Editing a minibinder against FliN

The target is the flagellar motor switch protein FliN from Sphingomonadaceae.

Target sequence: MTDNKTSTSKISPKLIETVAVELDAVLGQAGMTVGELTALKAGGVVALDAPLNRQVELRLNGVAVARGELVAVDDRFGVRIEDIVAWPA

Starting binder sequence: STVLEQIKRVLREMRRLARQFPPRTQRTIENYIDIFEARIDEVAESGKSQREKNEIQNRTLQLLYAVLAKPFNQNPRLARRLKRLVRDHFASQ

Here is the predicted structure of the unmutated complex.
Amino acid sequence: MTDNKTSTSKISPKLIETVAVELDAVLGQAGMTVGELTALKAGGVVALDAPLNRQVELRLNGVAVARGELVAVDDRFGVRIEDIVAWPA
Amino acid sequence: STVLEQIKRVLREMRRLARQFPPRTQRTIENYIDIFEARIDEVAESGKSQREKNEIQNRTLQLLYAVLAKPFNQNPRLARRLKRLVRDHFASQ
């Protein structure tokens, strides 16, 4: 009879490769009061804090992980990665 | 101490914080820590240079923090402690 001790659970180092994540692409932010937010109307414009040439930031759960250029991928947006973010301040 | 030893201390503290969550959230957090730690350990045993090992291990820790941000947002106080823990680690790098 063979006692298969290899059946005990040990986390494969490759399991990380299957962890699903969802990135947000962030062009910029806008600061405003609640009063300003509730006054928004269709057709209005909210200025973002980003100049047109600023890199798009990819965030995982609000944490920056990459930055790059907004590009077109067929009929969709894509981000050409330019930097992998070191620890953000 | 080595980067690996520093990271192991951070992972122990993350587990200590995880125990302050309800059981389902605690399990979710601990599962992520275990998964990412397995990669960190594999890198430690690789044939890469020490500099390269340190870089990969720290990036893996950074990504773990980003993944953990979601469950930790259920408790803002613990989320702030997690952020401080990880920030202090990277400030020392």

All structures and binding effects described here are computed predictions, not measurements.

1. Problem: Ala38, in binder helix 2, rests against target Ile11. What does A38M do? Solution: Predicted affinity is lower, so the starting design remains the parent sequence. Met38 reaches target Ile11 and Ser12, but binder Arg39 loses its hydrogen bond to the backbone of target Pro13. Hydrophobic bulk may displace this target loop.

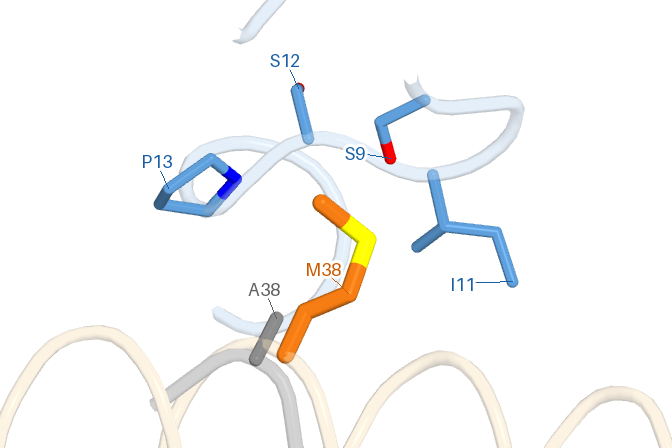
A38M beside target Ile11, Ser12 and Pro13, with the old side chain gray, the new one orange and target residues blue. Dashes in these pictures mark polar contacts in a single prediction; a bond that most other predictions lack is treated as absent in the text.

2. Problem: Binder Phe36 lies against target Ile16, while Val67 in helix 3 grazes target Val21, Leu60 and Asn61. How does F36M+V67Y fare? Solution: Predicted affinity is far lower, and the mutant cannot be placed reliably on FliN. Tyrosine may be too bulky, though either edit could be responsible.

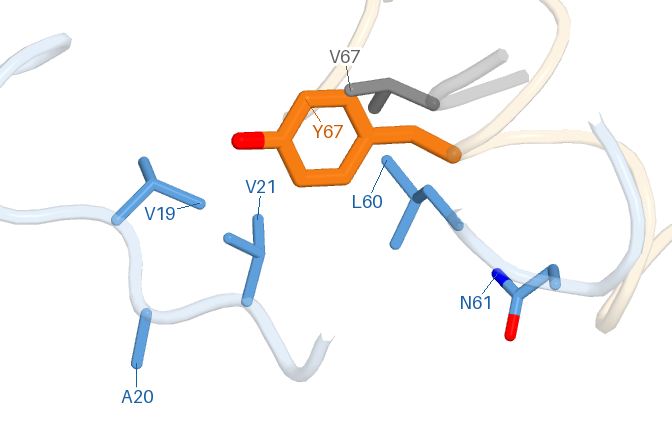
V67Y near target Val21, Leu60 and Asn61.

3. Problem: Besides bonding to target Pro13, binder Arg39 touches target Ile16 and forms a salt bridge with target Glu17. Arg87, in binder helix 4, meets target Trp87. What follows from R39V+R87I? Solution: This mutant has far lower predicted affinity. No dependable complex emerges. Both new side chains branch near the backbone, which may strain their helices.

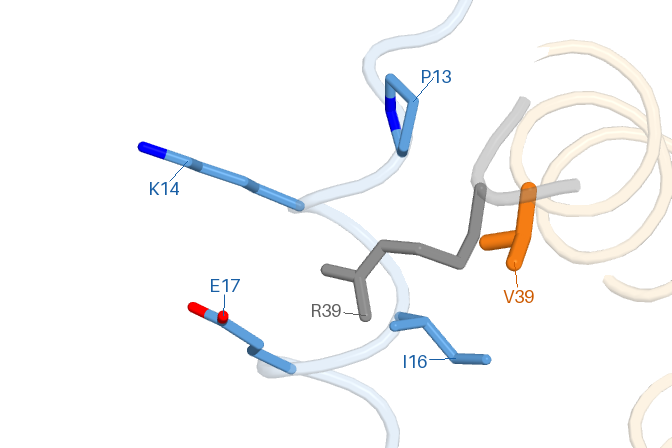
R39V with target Pro13, Ile16 and Glu17.

4. Problem: Binder Ala69 skims target Asn61 and Val63, and binder Phe90 leans on target Trp87. What about A69E+F90Y? Solution: Predicted affinity is much lower. The new residues keep those contacts, but binder Lys70 leaves target Asn61 and binder Arg87 leaves target Trp87. Added charge or a hydroxyl may suit this largely nonpolar surface poorly.

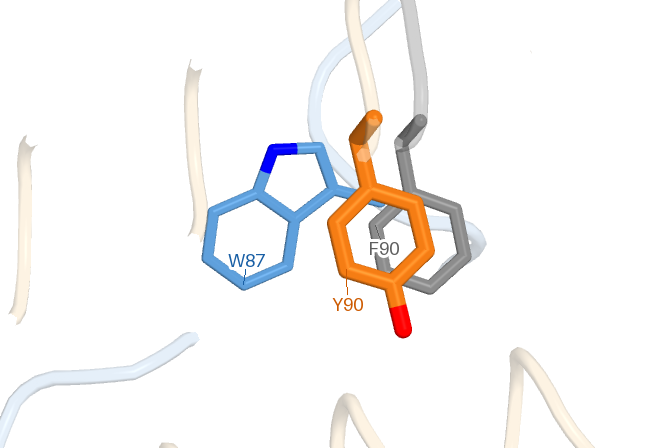
F90Y beside target Trp87.

5. Problem: In binder helix 3, Thr60 brushes target Ile16 and Leu63 brushes target Val65. Does T60V+L63I matter? Solution: Predicted affinity is about the same, and the parent sequence stays. Ile63 also grazes target Leu60, but both positions probably remain too loosely engaged to contribute much.

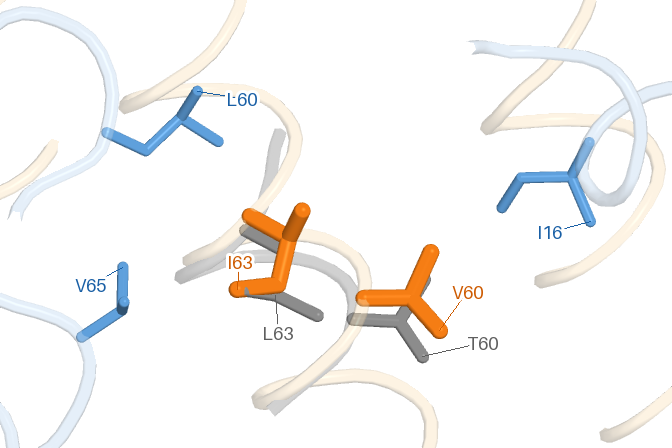
T60V+L63I with target Ile16, Leu60 and Val65.

6. Problem: Binder Glu42 sits against target Pro13, and binder Val67 only skims target Val21, Leu60 and Asn61. What does E42Q+V67I bring? Solution: With predicted affinity essentially unchanged, neither edit is kept. Gln42 retains the proline contact, while Ile67 settles against target Val21 and its backbone hydrogen-bonds to target Asn61. These additions apparently bring no net benefit.

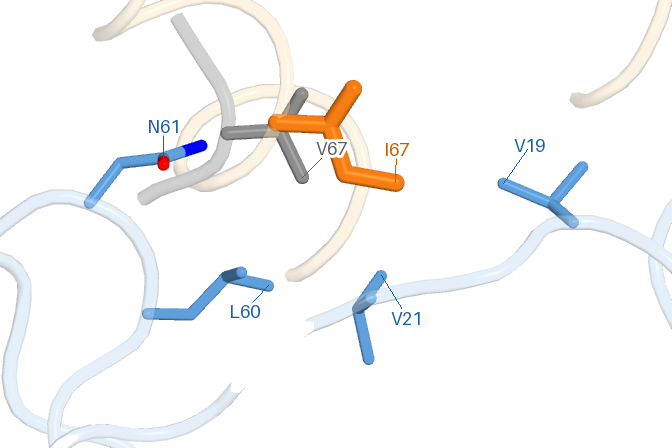
V67I near target Val21, Leu60 and Asn61.

7. Problem: Binder Arg87 lies against target Trp87. What happens with R87H alone? Solution: Predicted affinity is higher, and this mutant becomes the parent sequence. His87 keeps the tryptophan contact, adds a hydrogen bond to it and reaches target Ala89. A compact polar ring probably fits this loop better than a long, flexible arginine.

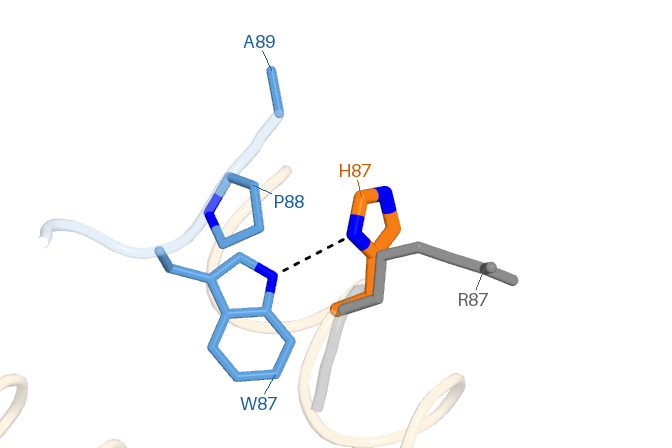
R87H with target Trp87, Pro88 and Ala89.

8. Problem: Binder Ala38 touches target Ile11. Arg59, in binder helix 3, hydrogen-bonds to the target backbone at Val65 and Val85 and touches target Ile84. How does A38Y+R59K compare? Solution: Far lower predicted affinity results, with no trustworthy bound structure. Tyrosine may crowd the loop, or lysine may fail to bridge two backbone sites as arginine does.

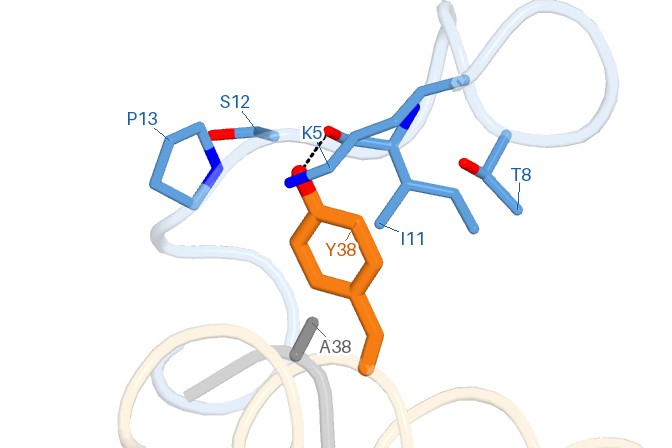
A38Y near target Ile11, Ser12 and Pro13.

9. Problem: Binder Arg39 engages target Pro13, Ile16 and Glu17, while binder Ala69 grazes target Asn61 and Val63. What does R39K+A69E do? Solution: Predicted affinity is far lower, and the binder's placement is uncertain. Lysine preserves the positive charge, so suspicion falls on A69E, shared with mutant 4, although neither mutant isolates it.

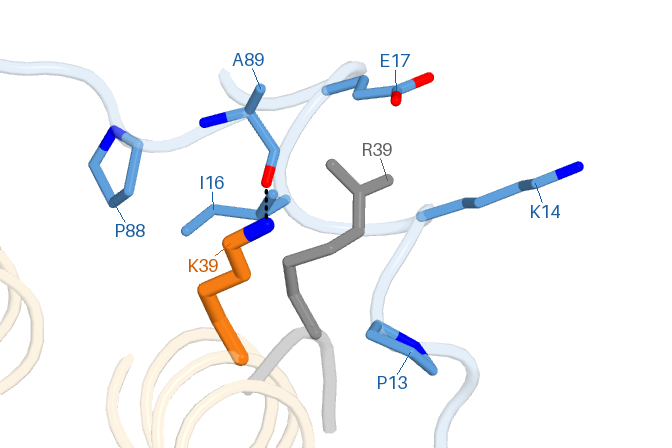
R39K with target Pro13, Ile16 and Glu17.

10. Problem: Binder Glu37 has no lasting target contact. Gln62, in binder helix 3, hydrogen-bonds to the backbone of target Val85 and touches target Trp87. What comes of E37Q+Q62F? Solution: The mutant has higher predicted affinity, and both edits join the parent sequence. Phe62 gives up the hydrogen bond and nestles among target Val63, Val65 and Trp87, while Gln37 stays off the interface. Covering this hydrophobic patch is the likely benefit, though the edits are not tested separately.

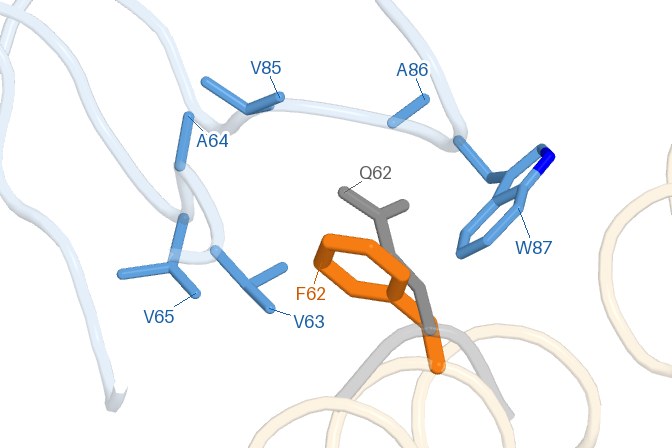
Q62F with target Val63, Val65, Val85 and Trp87.

11. Problem: Binder Arg39 pairs with target Glu17. Ala66, in binder helix 3, sits against target Leu60 and Val63, its backbone bonding to target Asn61. How does R39D+A66Y fare? Solution: Predicted affinity is much lower, and no reliable complex is found. Aspartate could repel target Glu17, and tyrosine may overfill the alanine's space.

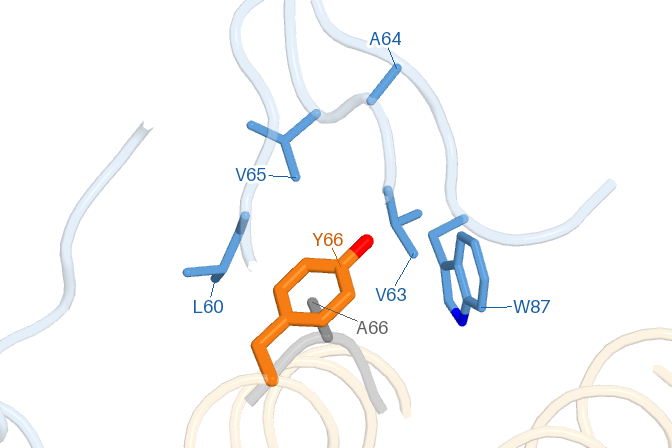
A66Y near target Leu60, Val63 and Val65.

12. Problem: Arg9, in binder helix 1, makes no steady contact, and binder Val67 brushes target Val21, Leu60 and Asn61. What about R9K+V67R? Solution: Predicted affinity comes out lower. Lys9 stays off the interface, the Arg67 backbone bonds to target Asn61, and binder Phe62 gains contact with target Val85. These contacts do not explain the decline, but charge may be unwelcome beside nonpolar residues.

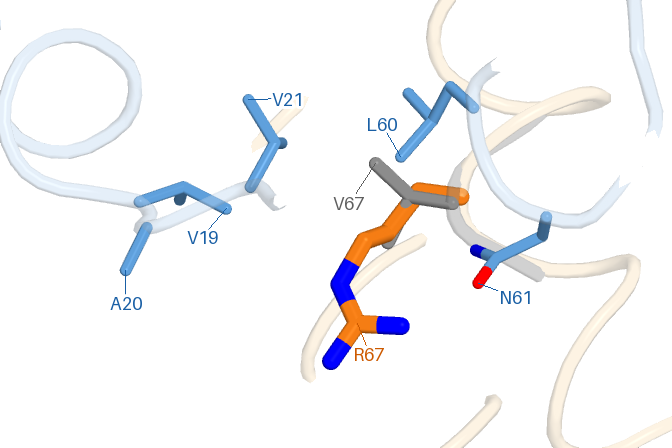
V67R near target Val21, Leu60 and Asn61.

13. Problem: Binder Phe36 touches target Ile16, and binder Arg59 bridges the target backbone at Val65 and Val85. What does F36M+R59N change? Solution: It leaves predicted affinity far lower. Met36 still meets target Ile16, but Asn59 holds no steady contact. Binder Tyr32 also loses target Val19, and binder Arg39 loses its hydrogen bond and salt bridge. Asparagine is probably too short for the backbone bridge, though F36M, shared with mutant 2, may contribute.

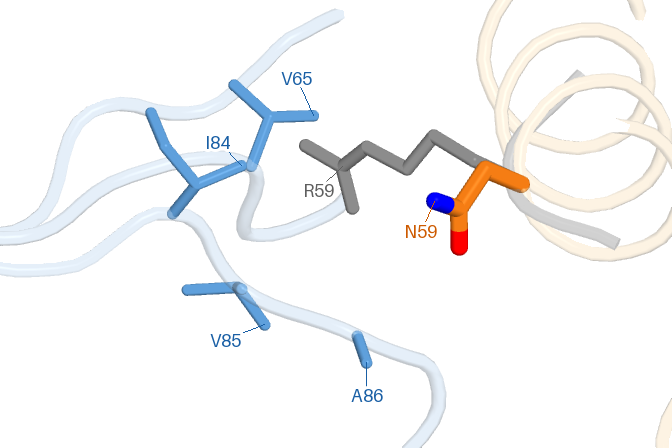
R59N with target Val65, Ile84 and Val85.

14. Problem: Leu17, in binder helix 1, has no persistent target contact, whereas binder Arg39 engages target Pro13, Ile16 and Glu17. What follows from L17M+R39A? Solution: Predicted affinity hardly moves, and the parent sequence stands. Met17 stays off the interface and Ala39 keeps only target Ile16, suggesting that the arginine's polar bonds are dispensable.

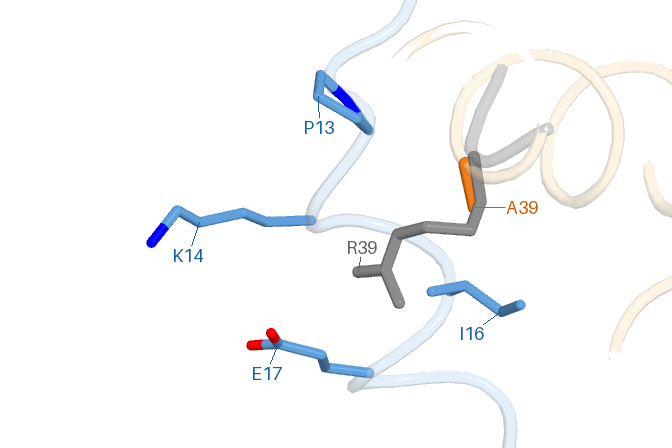
R39A with target Pro13, Ile16 and Glu17.

15. Problem: Neither Pro71 in binder helix 3 nor His89 in helix 4 steadily touches the target. What does P71D+H89Y do? Solution: Predicted affinity is higher, making this mutant the parent sequence. Neither new residue holds a target contact, so direct interactions do not explain the gain. Replacing proline may steady helix 3, but either edit could be responsible.

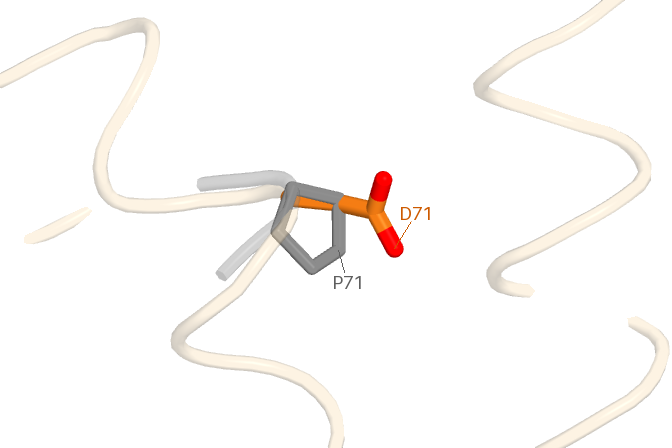
P71D, with no target residue near enough to draw.

16. Problem: Tyr65, in binder helix 3, lies against target Val63 and Trp87. How does Y65A compare? Solution: Predicted affinity is far lower. Ala65 reaches neither residue, binder Lys83 and Val86 lose target Trp87, and binder Arg59 loses its bond to target Val65. The aromatic side chain appears to support the surrounding interface as well as its own contacts.

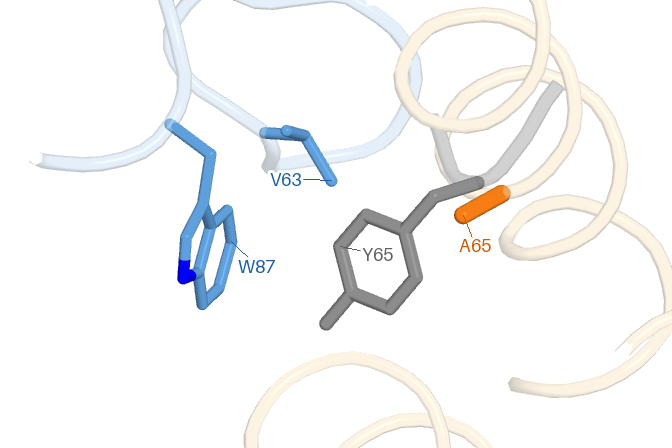
Y65A beside target Val63 and Trp87.

17. Problem: Binder Arg39 meets target Pro13, Ile16 and Glu17, and binder Ala66 meets target Leu60, Asn61 and Val63. What happens with R39Y+A66F? Solution: The mutant shows much lower predicted affinity and no dependable bound arrangement. Since position 39 can do without arginine, a ring crowding position 66 is the likelier cause, as in mutant 11.

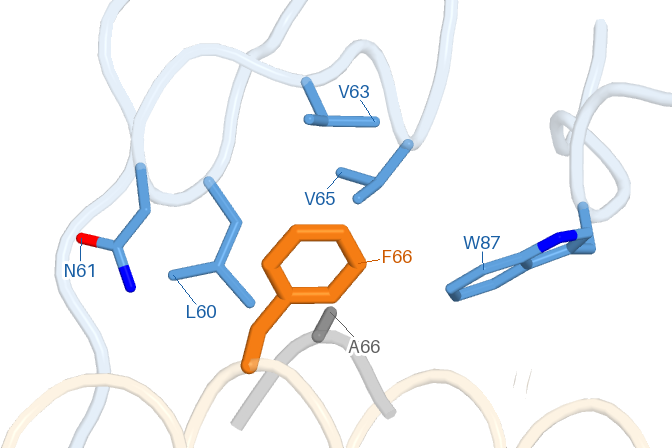
A66F near target Leu60, Asn61 and Val63.

18. Problem: Binder Phe62 covers target Val63, Val65 and Trp87, and the binder Val67 backbone now bonds to target Asn61. What does F62V+V67I bring? Solution: Predicted affinity is lower. Val62 only grazes target Trp87, which binder Lys83 also leaves, although Ile67 reaches target Val21 and binder Arg59 gains target Ile84. As V67I appears in the neutral mutant 6, losing the ring probably explains the decline.

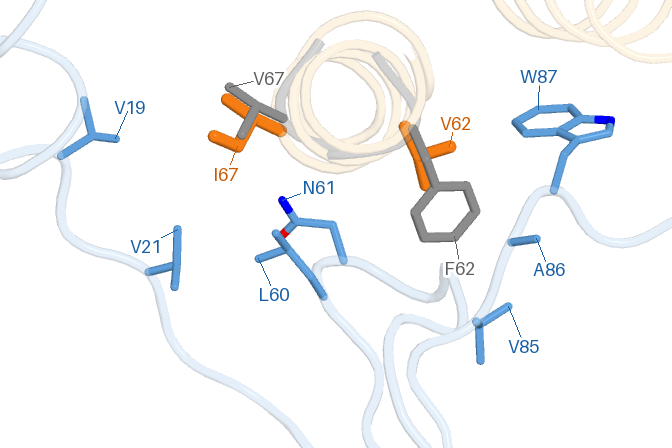
F62V+V67I with target Val21, Asn61 and Trp87.

19. Problem: Binder Ala38 touches target Ile11, and binder Arg39 engages target Pro13, Ile16 and Glu17. How does A38E+R39S fare? Solution: Predicted affinity is about level, so the parent sequence stays. Glu38 skims target Leu15 and Ser39 keeps target Ile16. Binder Asp34 loses target Ile11, while binder Glu42 trades target Pro13 for a salt bridge with target Lys14, which may offset the losses.

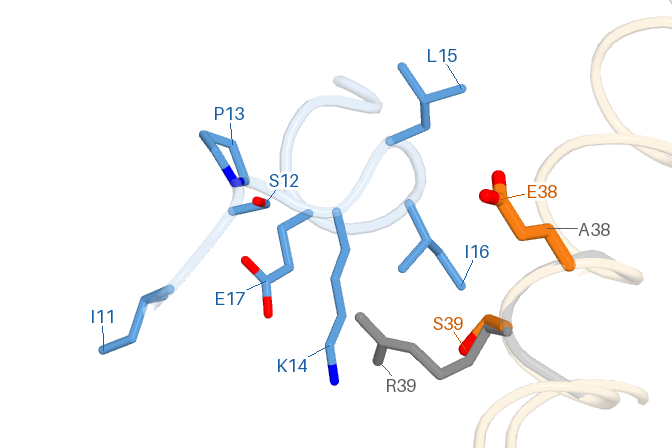
A38E+R39S with target Ile11, Pro13, Lys14, Leu15 and Ile16.

The best design is mutant 15, which carries E37Q+Q62F+P71D+R87H+H89Y. Its predicted affinity is far higher than the starting design's, and its interface is modelled with confidence.

Final binder sequence: STVLEQIKRVLREMRRLARQFPPRTQRTIENYIDIFQARIDEVAESGKSQREKNEIQNRTLFLLYAVLAKDFNQNPRLARRLKRLVHDYFASQ

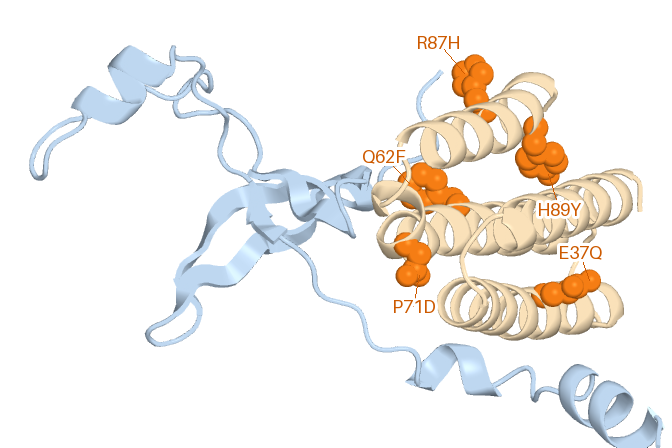
The final complex, with the target pale blue, the binder pale orange and side chains that differ from the start as orange spheres.

The predictions favor a binder that covers target Val63, Val65 and Trp87 with aromatic side chains at positions 62 and 65. Binder His87 adds a hydrogen bond to that tryptophan, with binder Lys83, Val86 and Phe90 gathered around it. Paired edits suggest keeping a small alanine at binder position 66 and an arginine at 59 to reach the target backbone.

In helix 2, binder Tyr32, Ile35 and Phe36 supply hydrophobic cover for target Leu15, Ile16 and Val19, while position 39 tolerates alanine or serine. Away from the interface, the predictions favor P71D+H89Y as a pair. They disfavor hydrophobic bulk at binder position 38 and loss of the ring at 65. On the weaker evidence of combined edits, they also argue against shrinking 62, rings at 66, tyrosine or arginine at 67, glutamate at 69 and methionine at 36.